Reading an antibody interface with acyl carrier protein

The starting design is an antibody Fv, a paired heavy and light variable domain, that sits on an acidic face of an acyl carrier protein from Bacillota. The structures are predictions, and every effect comes from comparing computed interfaces, with nothing measured.

Target sequence: MTEEVILEKIIALIKKQRSRIDFDITEKTALKDDLGVDSIELVEFVINIEDEFGIDIPDEDVDGMVSMGDMLNYLVKRLNQS

Starting design: VH: QVQLQESGPGLVKPSETLSLTCTVSGFSLTLHYGHWVRQAPGKGLEWLGVISTNGRTSYNTPFTSRLTISVDTSKNQFSLKLSSVTAADTAVYYCARGPARALDHWGQGTLVTVSS VL: EIVLTQSPDFQSVTPKEKVTITCRASQSVGKLLHWYQQKPDQSPKLLIKHASTLESGIPSRFSGSGSGTDFTLTINSLEAEDAATYYCQQYRGTSVTFGQGTKLEIK

A model of the two together, with the target as the first chain:
């Protein structure tokens, strides 16, 4: 699965989870400050990612992610190892 | 076809260590968590613990001193060791996997009886 | 620890009846609540994930609803084969909790 396809799927999940997005979603978009306003919203976003790609993501791996680019790079690595 | 199968002794003596292995196929333990869940006869489901894709474990609080879960990704196996068992540990033991934290595939279960 | 309390513990039901089972969490789990069916001498089977998403291969008479602390499993037009024990489960944070179970029997 290519980086571009992964990014498109992530953006689609964000739009599905939130009814309104006031900004462009880019690799620089912050996972916590821009997308996950509270801990429940961030956990639900990560779970939607896990469900979409059919993988489990350890909490400590999420804790090391700051931006959409971090998530994207992580998924590229995880999906190409399978 | 995703499959999980528990194996190990069906009878364990009190104070000894209960040891089970879950052999998996159709998926990779580098991508999915492995769980152990048990059910005492006539009782509900009790989660024991999980091993994550990076080998870290999380155990249900009552078991933290007695439980070890381990993984051998090269054999597609993860294992359970429960030390110092008593009759209260008699149960059917299930292994399961859980993408998106729902346990979508389960083994058939294996009864372990703790008796002298 | 998040405690899940199901209601009722047991219900004797008539085929074609609508059946409702509830699960209450001691603190919010968002939508991270799942439902399982377990028939005698069988492994649990995932029915519904994330409160309301029906698992592939599960009949459409099963549905789930709720968010936060209050969740419902509904069986519309009960079939005889639905006699089983039903469990809710959460996996928010570092541990998994199951409800105590709800046993359905056919009258």
């Amino acid at each position: 699965m290519t980086e571009e396809v992964i990014l498109e799927k992530i953006i689609a999940l964000i739009k599905k989870q939130r009814s309104r997005i006031d900004f462009d979603i880019t690799e620089k978009t912050a996972l916590k400050d821009d997308l996950g306003v509270d801990s429940i919203e961030l956990v639900e976003f990560v779970i939607n990612i896990e469900d979409e790609f059919g993988i489990d993501i350890p909490d400590e791996d999420v804790d090391g992610m700051v931006s959409m680019g971090d998530m994207l790079n992580y998924l590229v690595k995880r999906l190409n190892q399978s | 076809q995703v499959q999980l199968q528990e194996s190990g002794p069906g009878l364990v003596k009190p104070s000894e260590t209960l040891s089970l292995t879950c052999t998996v196929s159709g998926f990779s333990l580098t991508l999915h968590y492995g769980h152990w869940v048990r059910q005492a006869p006539g009782k509900g489901l009790e989660w024991l613990g999980v091993i994550s894709t990076n080998g870290r474990t999380s155990y249900n609080t009552p078991f933290t001193s007695r439980l070890t879960i381990s993984v051998d990704t090269s054999k597609n196996q993860f294992s359970l060791k429960l030390s110092s068992v008593t009759a209260a540990d008699t149960a059917v033991y299930y292994c399961a996997r859980g993408p998106a934290r729902a346990l979508d595939h389960w083994g058939q279960g294996t009864l372990v009886t703790v008796s002298s | 620890e998040i405690v899940l309390t199901q209601s009722p513990d047991f219900q004797s039901v008539t085929p074609k009846e609508k059946v409702t089972i509830t699960c209450r969490a001691s603190q919010s789990v968002g939508k991270l609540l799942h439902w399982y069916q377990q028939k005698p001498d069988q492994s649990p089977k995932l029915l519904i994930k994330h409160a309301s998403t029906l698992e592939s291969g599960i009949p459409s008479r099963f549905s789930g609803s709720g968010s936060g602390t209050d969740f419902t499993l509904t069986i519309n037009s009960l079939e005889a084969e639905d006699a089983a024990t039903y469990y809710c489960q959460q996996y928010r944070g570092t541990s998994v909790t199951f409800g105590q179970g709800t046993k359905l029997e056919i009258k």

Residues are numbered sequentially along each chain, without an antibody numbering scheme.

The heavy chain holds the target loop running from G54 to P58. Heavy L31, Y33 and A100 all hydrogen bond to target D56 through their backbones, and heavy H32 bonds to the backbone of target G54. Around this loop, positive side chains meet target carboxylates: heavy R56 pairs with E60, heavy R101 with E50 and D59, and light K49 with D51. Light L32 and H50 rest against target I47 on the neighbouring helix. Each design below adds one mutation to the baseline, meaning the best design so far.

Swapping in heavy L31R is predicted to leave the antibody a far weaker binder. In CDR-H1, the leucine lies against target I55 while its backbone pairs with that of target D56. The variant cannot be placed reliably on the target, so its contacts are unknown. A reasonable inference is that a charged group suits this hydrophobic spot poorly, however acidic the target is overall.

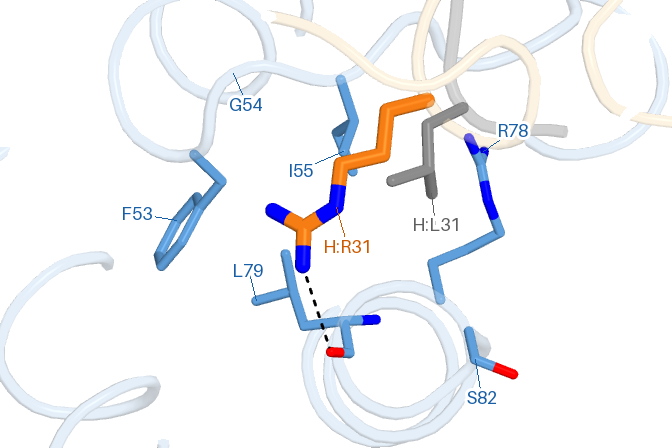
Heavy L31R near target I55, R78 and L79, with the old side chain in gray, the new one in orange and target residues in blue. These views use one predicted model apiece and draw its polar contacts as dashes; the text goes by what most predictions agree on, which may be fewer bonds.

The heavy R101F variant's predicted affinity sinks far below the baseline. This CDR-H3 arginine does two jobs, lying against target I47 and forming salt bridges with target E50 and D59. Phenylalanine could supply a nonpolar surface but has no charge, and no dependable binding arrangement emerges for it.

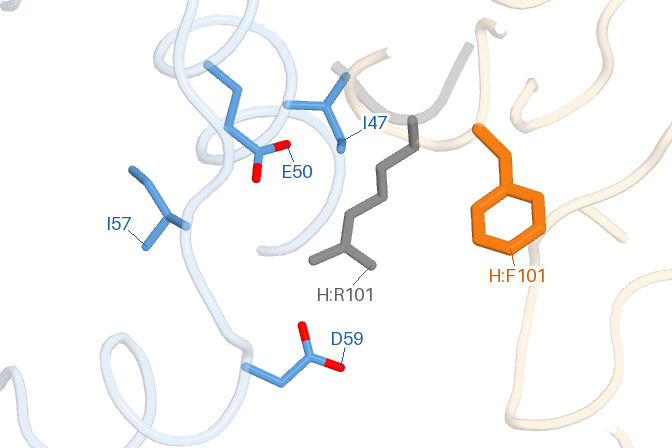
Heavy R101F, laid onto the earlier design's pose, with target I47, E50 and D59.

For the heavy R101Q variant, modelled binding deteriorates sharply, again without a trustworthy pose. Glutamine can donate hydrogen bonds, but it is shorter than arginine and neutral. Since an aromatic and a polar replacement both fare badly, the likely requirement is a positive charge with enough reach to meet the target's carboxylates. The starting design remains the baseline.

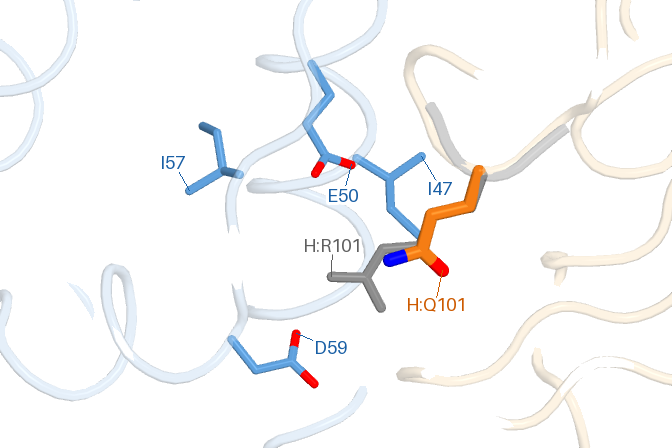
Heavy R101Q with target I47, E50 and D59.

With heavy P99N, predicted affinity rises greatly. The CDR-H3 proline rests on target G54, whereas the asparagine only brushes target E50, D51 and G54 through D56. Elsewhere, heavy T53 gains a hydrogen bond to the backbone of target D56. These modest contacts hardly explain so large a gain. Proline restricts the backbone, so removing it may let the loop settle more comfortably. This design becomes the baseline.

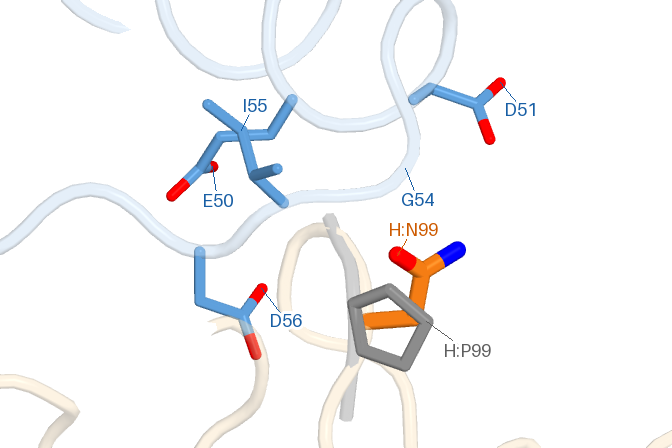
Heavy P99N with target E50, D51, G54, I55 and D56.

Swapping in heavy G98N is expected to make a stronger binder. Glycine, having no side chain, scarcely reaches target D56, while asparagine lies against it and forms a hydrogen bond. Heavy Y33 also gains a bond to the backbone of target I57, although the bond from heavy T53 is lost. An amide is a natural partner for a carboxylate, which plausibly accounts for the gain. The mutation joins heavy P99N in the baseline.

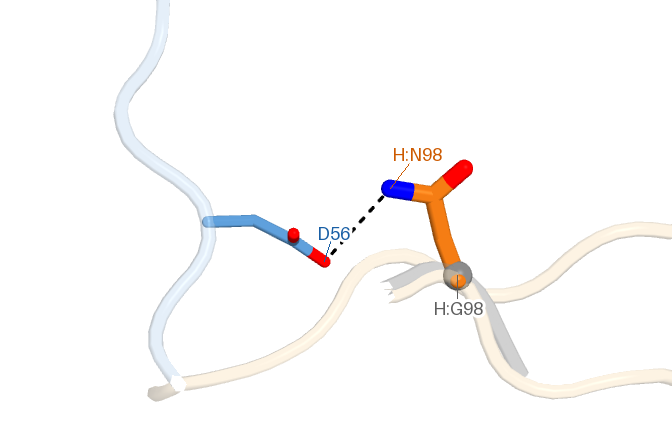
Heavy G98N with target D56.

The heavy Y33N variant's affinity probably stays level with the baseline. Asparagine gives up the tyrosine's contact with target P58 and its hydrogen bond to the backbone of target I57. It still touches target D56 and bonds to it through its own backbone, which suggests that D56 is the partner that counts here. The baseline keeps tyrosine.

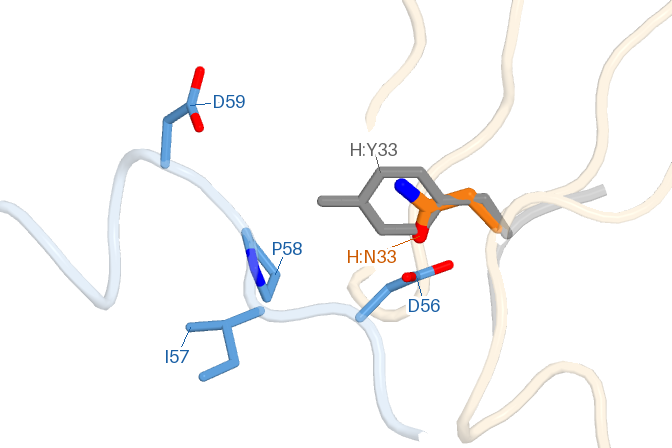
Heavy Y33N with target D56, I57 and P58.

For the heavy R56P variant, binding probably deteriorates. The CDR-H2 arginine lies along target E60 and forms a salt bridge with it. Proline only grazes that glutamate, and heavy N54 loses its hydrogen bond to it as well. The cost may come from the missing charge, from proline reshaping the loop, or from both. The arginine stays.

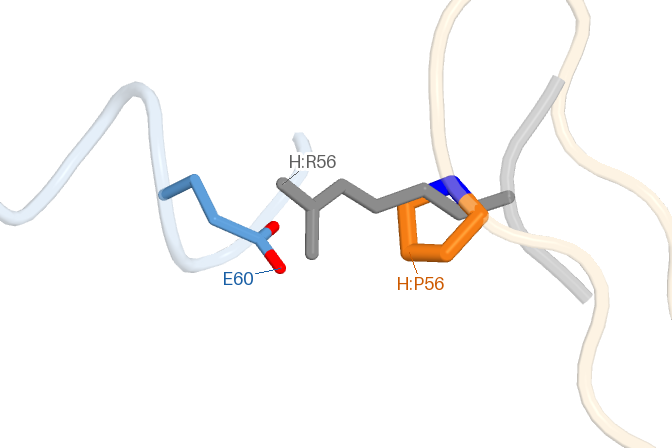
Heavy R56P with target E60.

When heavy N54R is introduced, predicted affinity holds steady. The asparagine touches target P58 and hydrogen bonds to target E60. Arginine lies against both and trades that hydrogen bond for a salt bridge with target D61. A new salt bridge need not be a net gain, perhaps because ordering a long side chain and stripping its water both carry a price. The mutation is not kept.

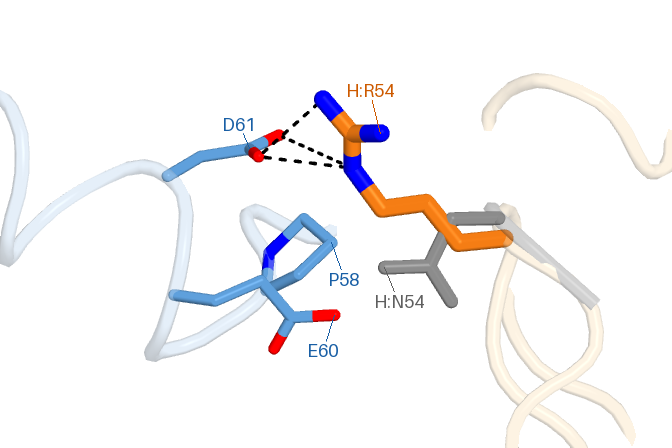
Heavy N54R with target P58, E60 and D61.

Swapping in heavy L31W is predicted to give an equally good binder. Tryptophan preserves the contact with target I55 and the backbone pairing with target D56, and it touches target L79 where leucine touches target S82. There appears to be room for a large ring, so size alone is unlikely to explain the earlier arginine result. Leucine remains in the baseline.

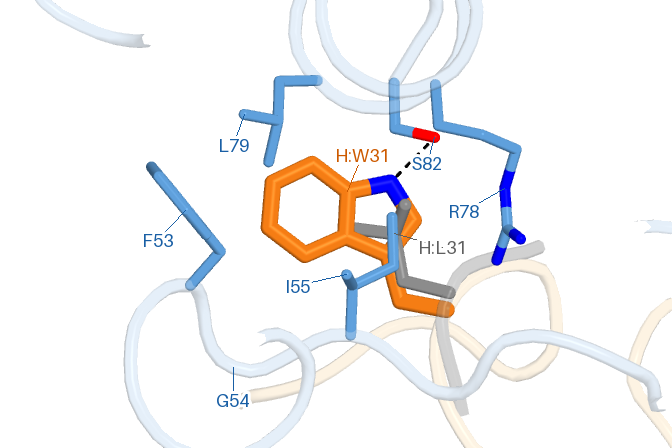
Heavy L31W with target I55, L79 and S82.

The heavy N98V variant's computed affinity drops far below the baseline. Valine is close to asparagine in size, but its side chain cannot hydrogen bond, and it makes only glancing contact with target D56. Heavy Y33 also loses its bond to the backbone of target I57, and heavy L31 its contact with target S82. Asparagine outperforms both glycine and valine, which points to a need for a polar partner to the aspartate. Valine's branching may also strain the loop. Asparagine is retained.

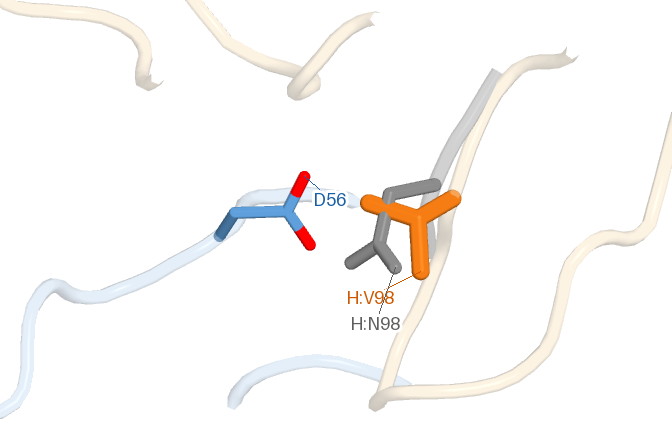
Heavy N98V with target D56.

For the heavy L31Y variant, binding probably persists unchanged. Tyrosine keeps the contact with target I55 and the backbone pairing with target D56, lets go of target S82, and adds a hydrogen bond to the backbone of target L79. Leucine, tryptophan and tyrosine thus perform alike, suggesting that an uncharged, largely hydrophobic side chain is enough. The baseline is unaltered.

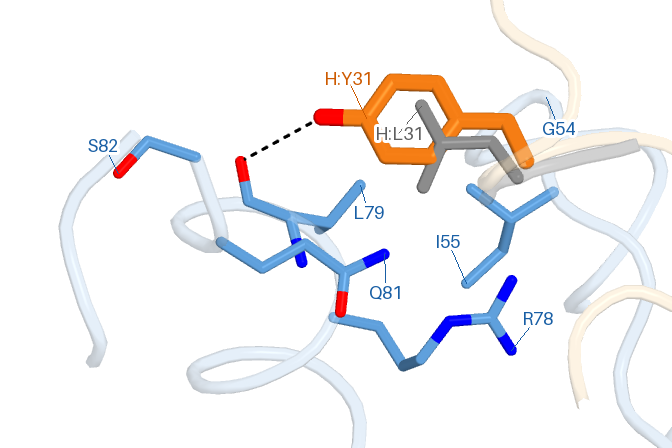
Heavy L31Y with target I55, L79 and S82.

With light R92L, predicted affinity rises. The CDR-L3 arginine has no lasting contact with the target, whereas leucine settles against target I40 and V43 on the helix. Heavy L31 loses its contact with target S82, apparently at little cost. The likely benefit is that two nonpolar target side chains are now shielded from water by a matching partner. Light R92L is carried forward with the two heavy mutations.

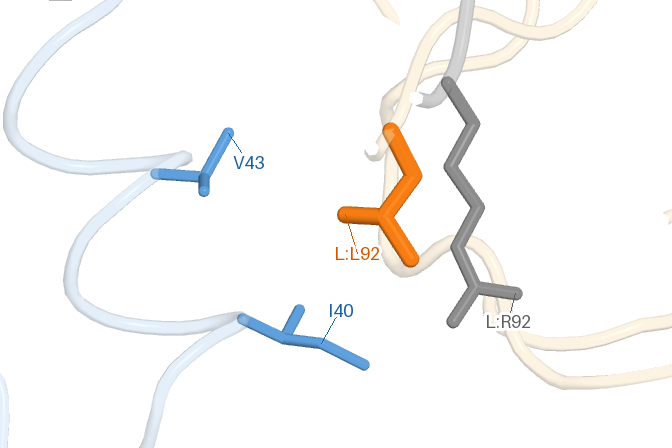
Light R92L with target I40 and V43.

Swapping in heavy H32R is expected to leave a weaker binder. Arginine keeps the histidine's hydrogen bond to the backbone of target G54, presses against that residue, and adds a salt bridge with target D56. Heavy L31 also regains target S82. In CDR-H3, however, heavy N99 loses the hydrogen bond it makes to target D51 in the baseline, and heavy A100 loses contact with target E50. The longer side chain seems to win its own contacts at its neighbours' expense, and histidine stays.

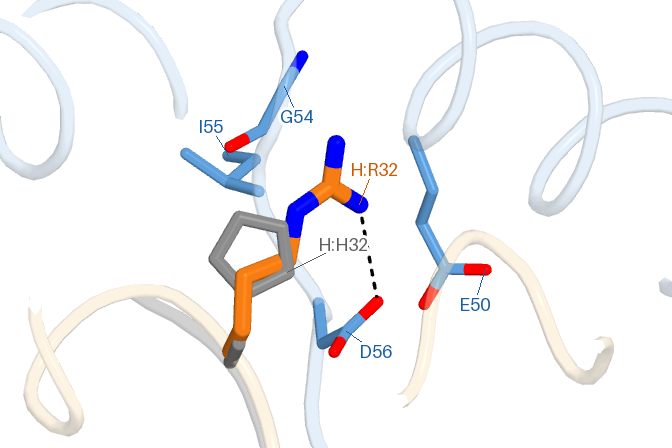
Heavy H32R with target E50, G54 and D56.

The heavy N99H variant's affinity probably matches the baseline. Histidine preserves the asparagine's hydrogen bond to target D51 and adds some packing against it, to no evident benefit. Either polar residue appears to serve, consistent with the idea that much of the earlier gain comes from removing proline. The baseline keeps asparagine.

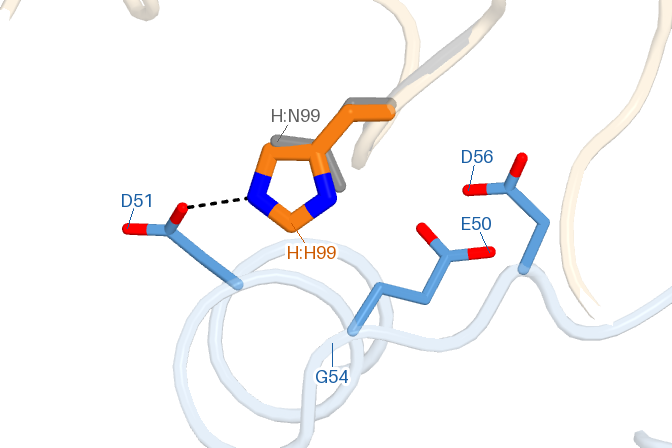
Heavy N99H with target E50, D51, G54 and D56.

For the light K49N variant, binding probably weakens. The lysine forms a salt bridge with target D51, while the shorter, neutral asparagine finds no stable partner. Light K31 also stops resting on target E44, although heavy L31 regains target S82. The lost charge pair is the simplest explanation, and since this lysine belongs to the framework, it is a reminder to look beyond the CDRs. Lysine is retained.

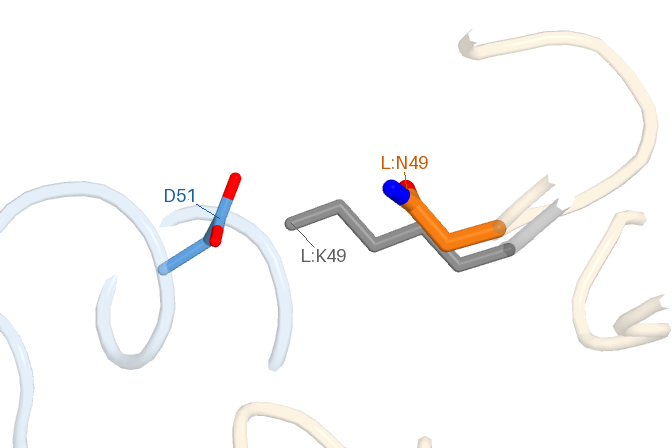
Light K49N with target D51.

When light G93N is introduced, predicted affinity holds steady. Neither glycine nor asparagine makes a persistent target contact from this CDR-L3 position, and the return of the contact between heavy L31 and target S82 brings no evident advantage. The mutation is not kept.

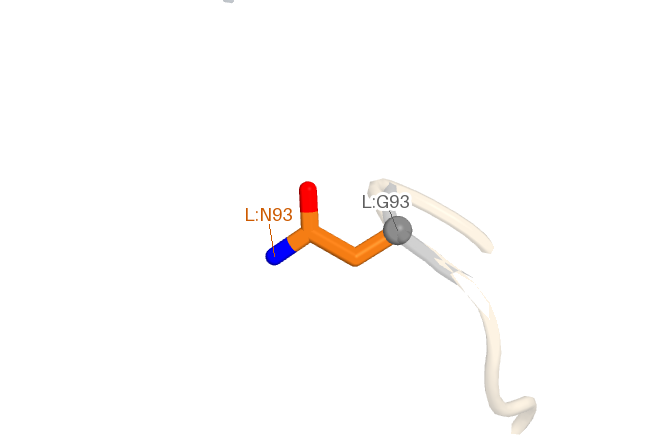
Light G93N, with no target residue close enough to be drawn.

The best design of the series combines heavy G98N/P99N with light R92L. It is predicted to bind far better than the starting design, and its interface is modelled with confidence.

Final design: VH: QVQLQESGPGLVKPSETLSLTCTVSGFSLTLHYGHWVRQAPGKGLEWLGVISTNGRTSYNTPFTSRLTISVDTSKNQFSLKLSSVTAADTAVYYCARNNARALDHWGQGTLVTVSS VL: EIVLTQSPDFQSVTPKEKVTITCRASQSVGKLLHWYQQKPDQSPKLLIKHASTLESGIPSRFSGSGSGTDFTLTINSLEAEDAATYYCQQYLGTSVTFGQGTKLEIK

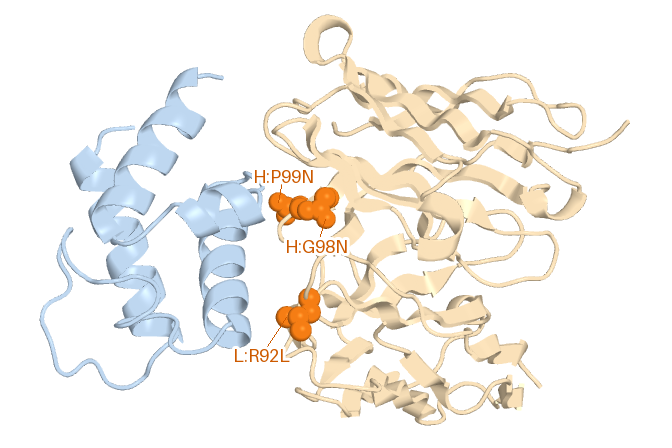
The whole final complex, with the target in pale blue, the binder in pale orange and the side chains that differ from the start as orange spheres.

For this target, the predictions favor a binder that surrounds target D56 with hydrogen bonds, from the backbones of heavy L31, Y33 and A100 and from an asparagine at heavy 98. Next door, heavy 99 does well with asparagine or histidine facing target D51. Positive charge is favored where it has a well-placed partner: heavy R101 at target D59, heavy R56 at target E60 and light K49 at target D51. The nonpolar patches call for hydrophobic cover, with leucine or an aromatic ring at heavy 31 against target I55, and leucine at light 92 against target I40 and V43. Heavy 33, heavy 54 and light 93 tolerate the replacements tried.

The predictions disfavor removing any of those three positive charges, placing proline at heavy 56 or 99, and leaving glycine or valine at heavy 98. They also disfavor adding arginine merely because the target is acidic: at heavy 31, heavy 32 and light 92, it does worse than a side chain suited to the local surface.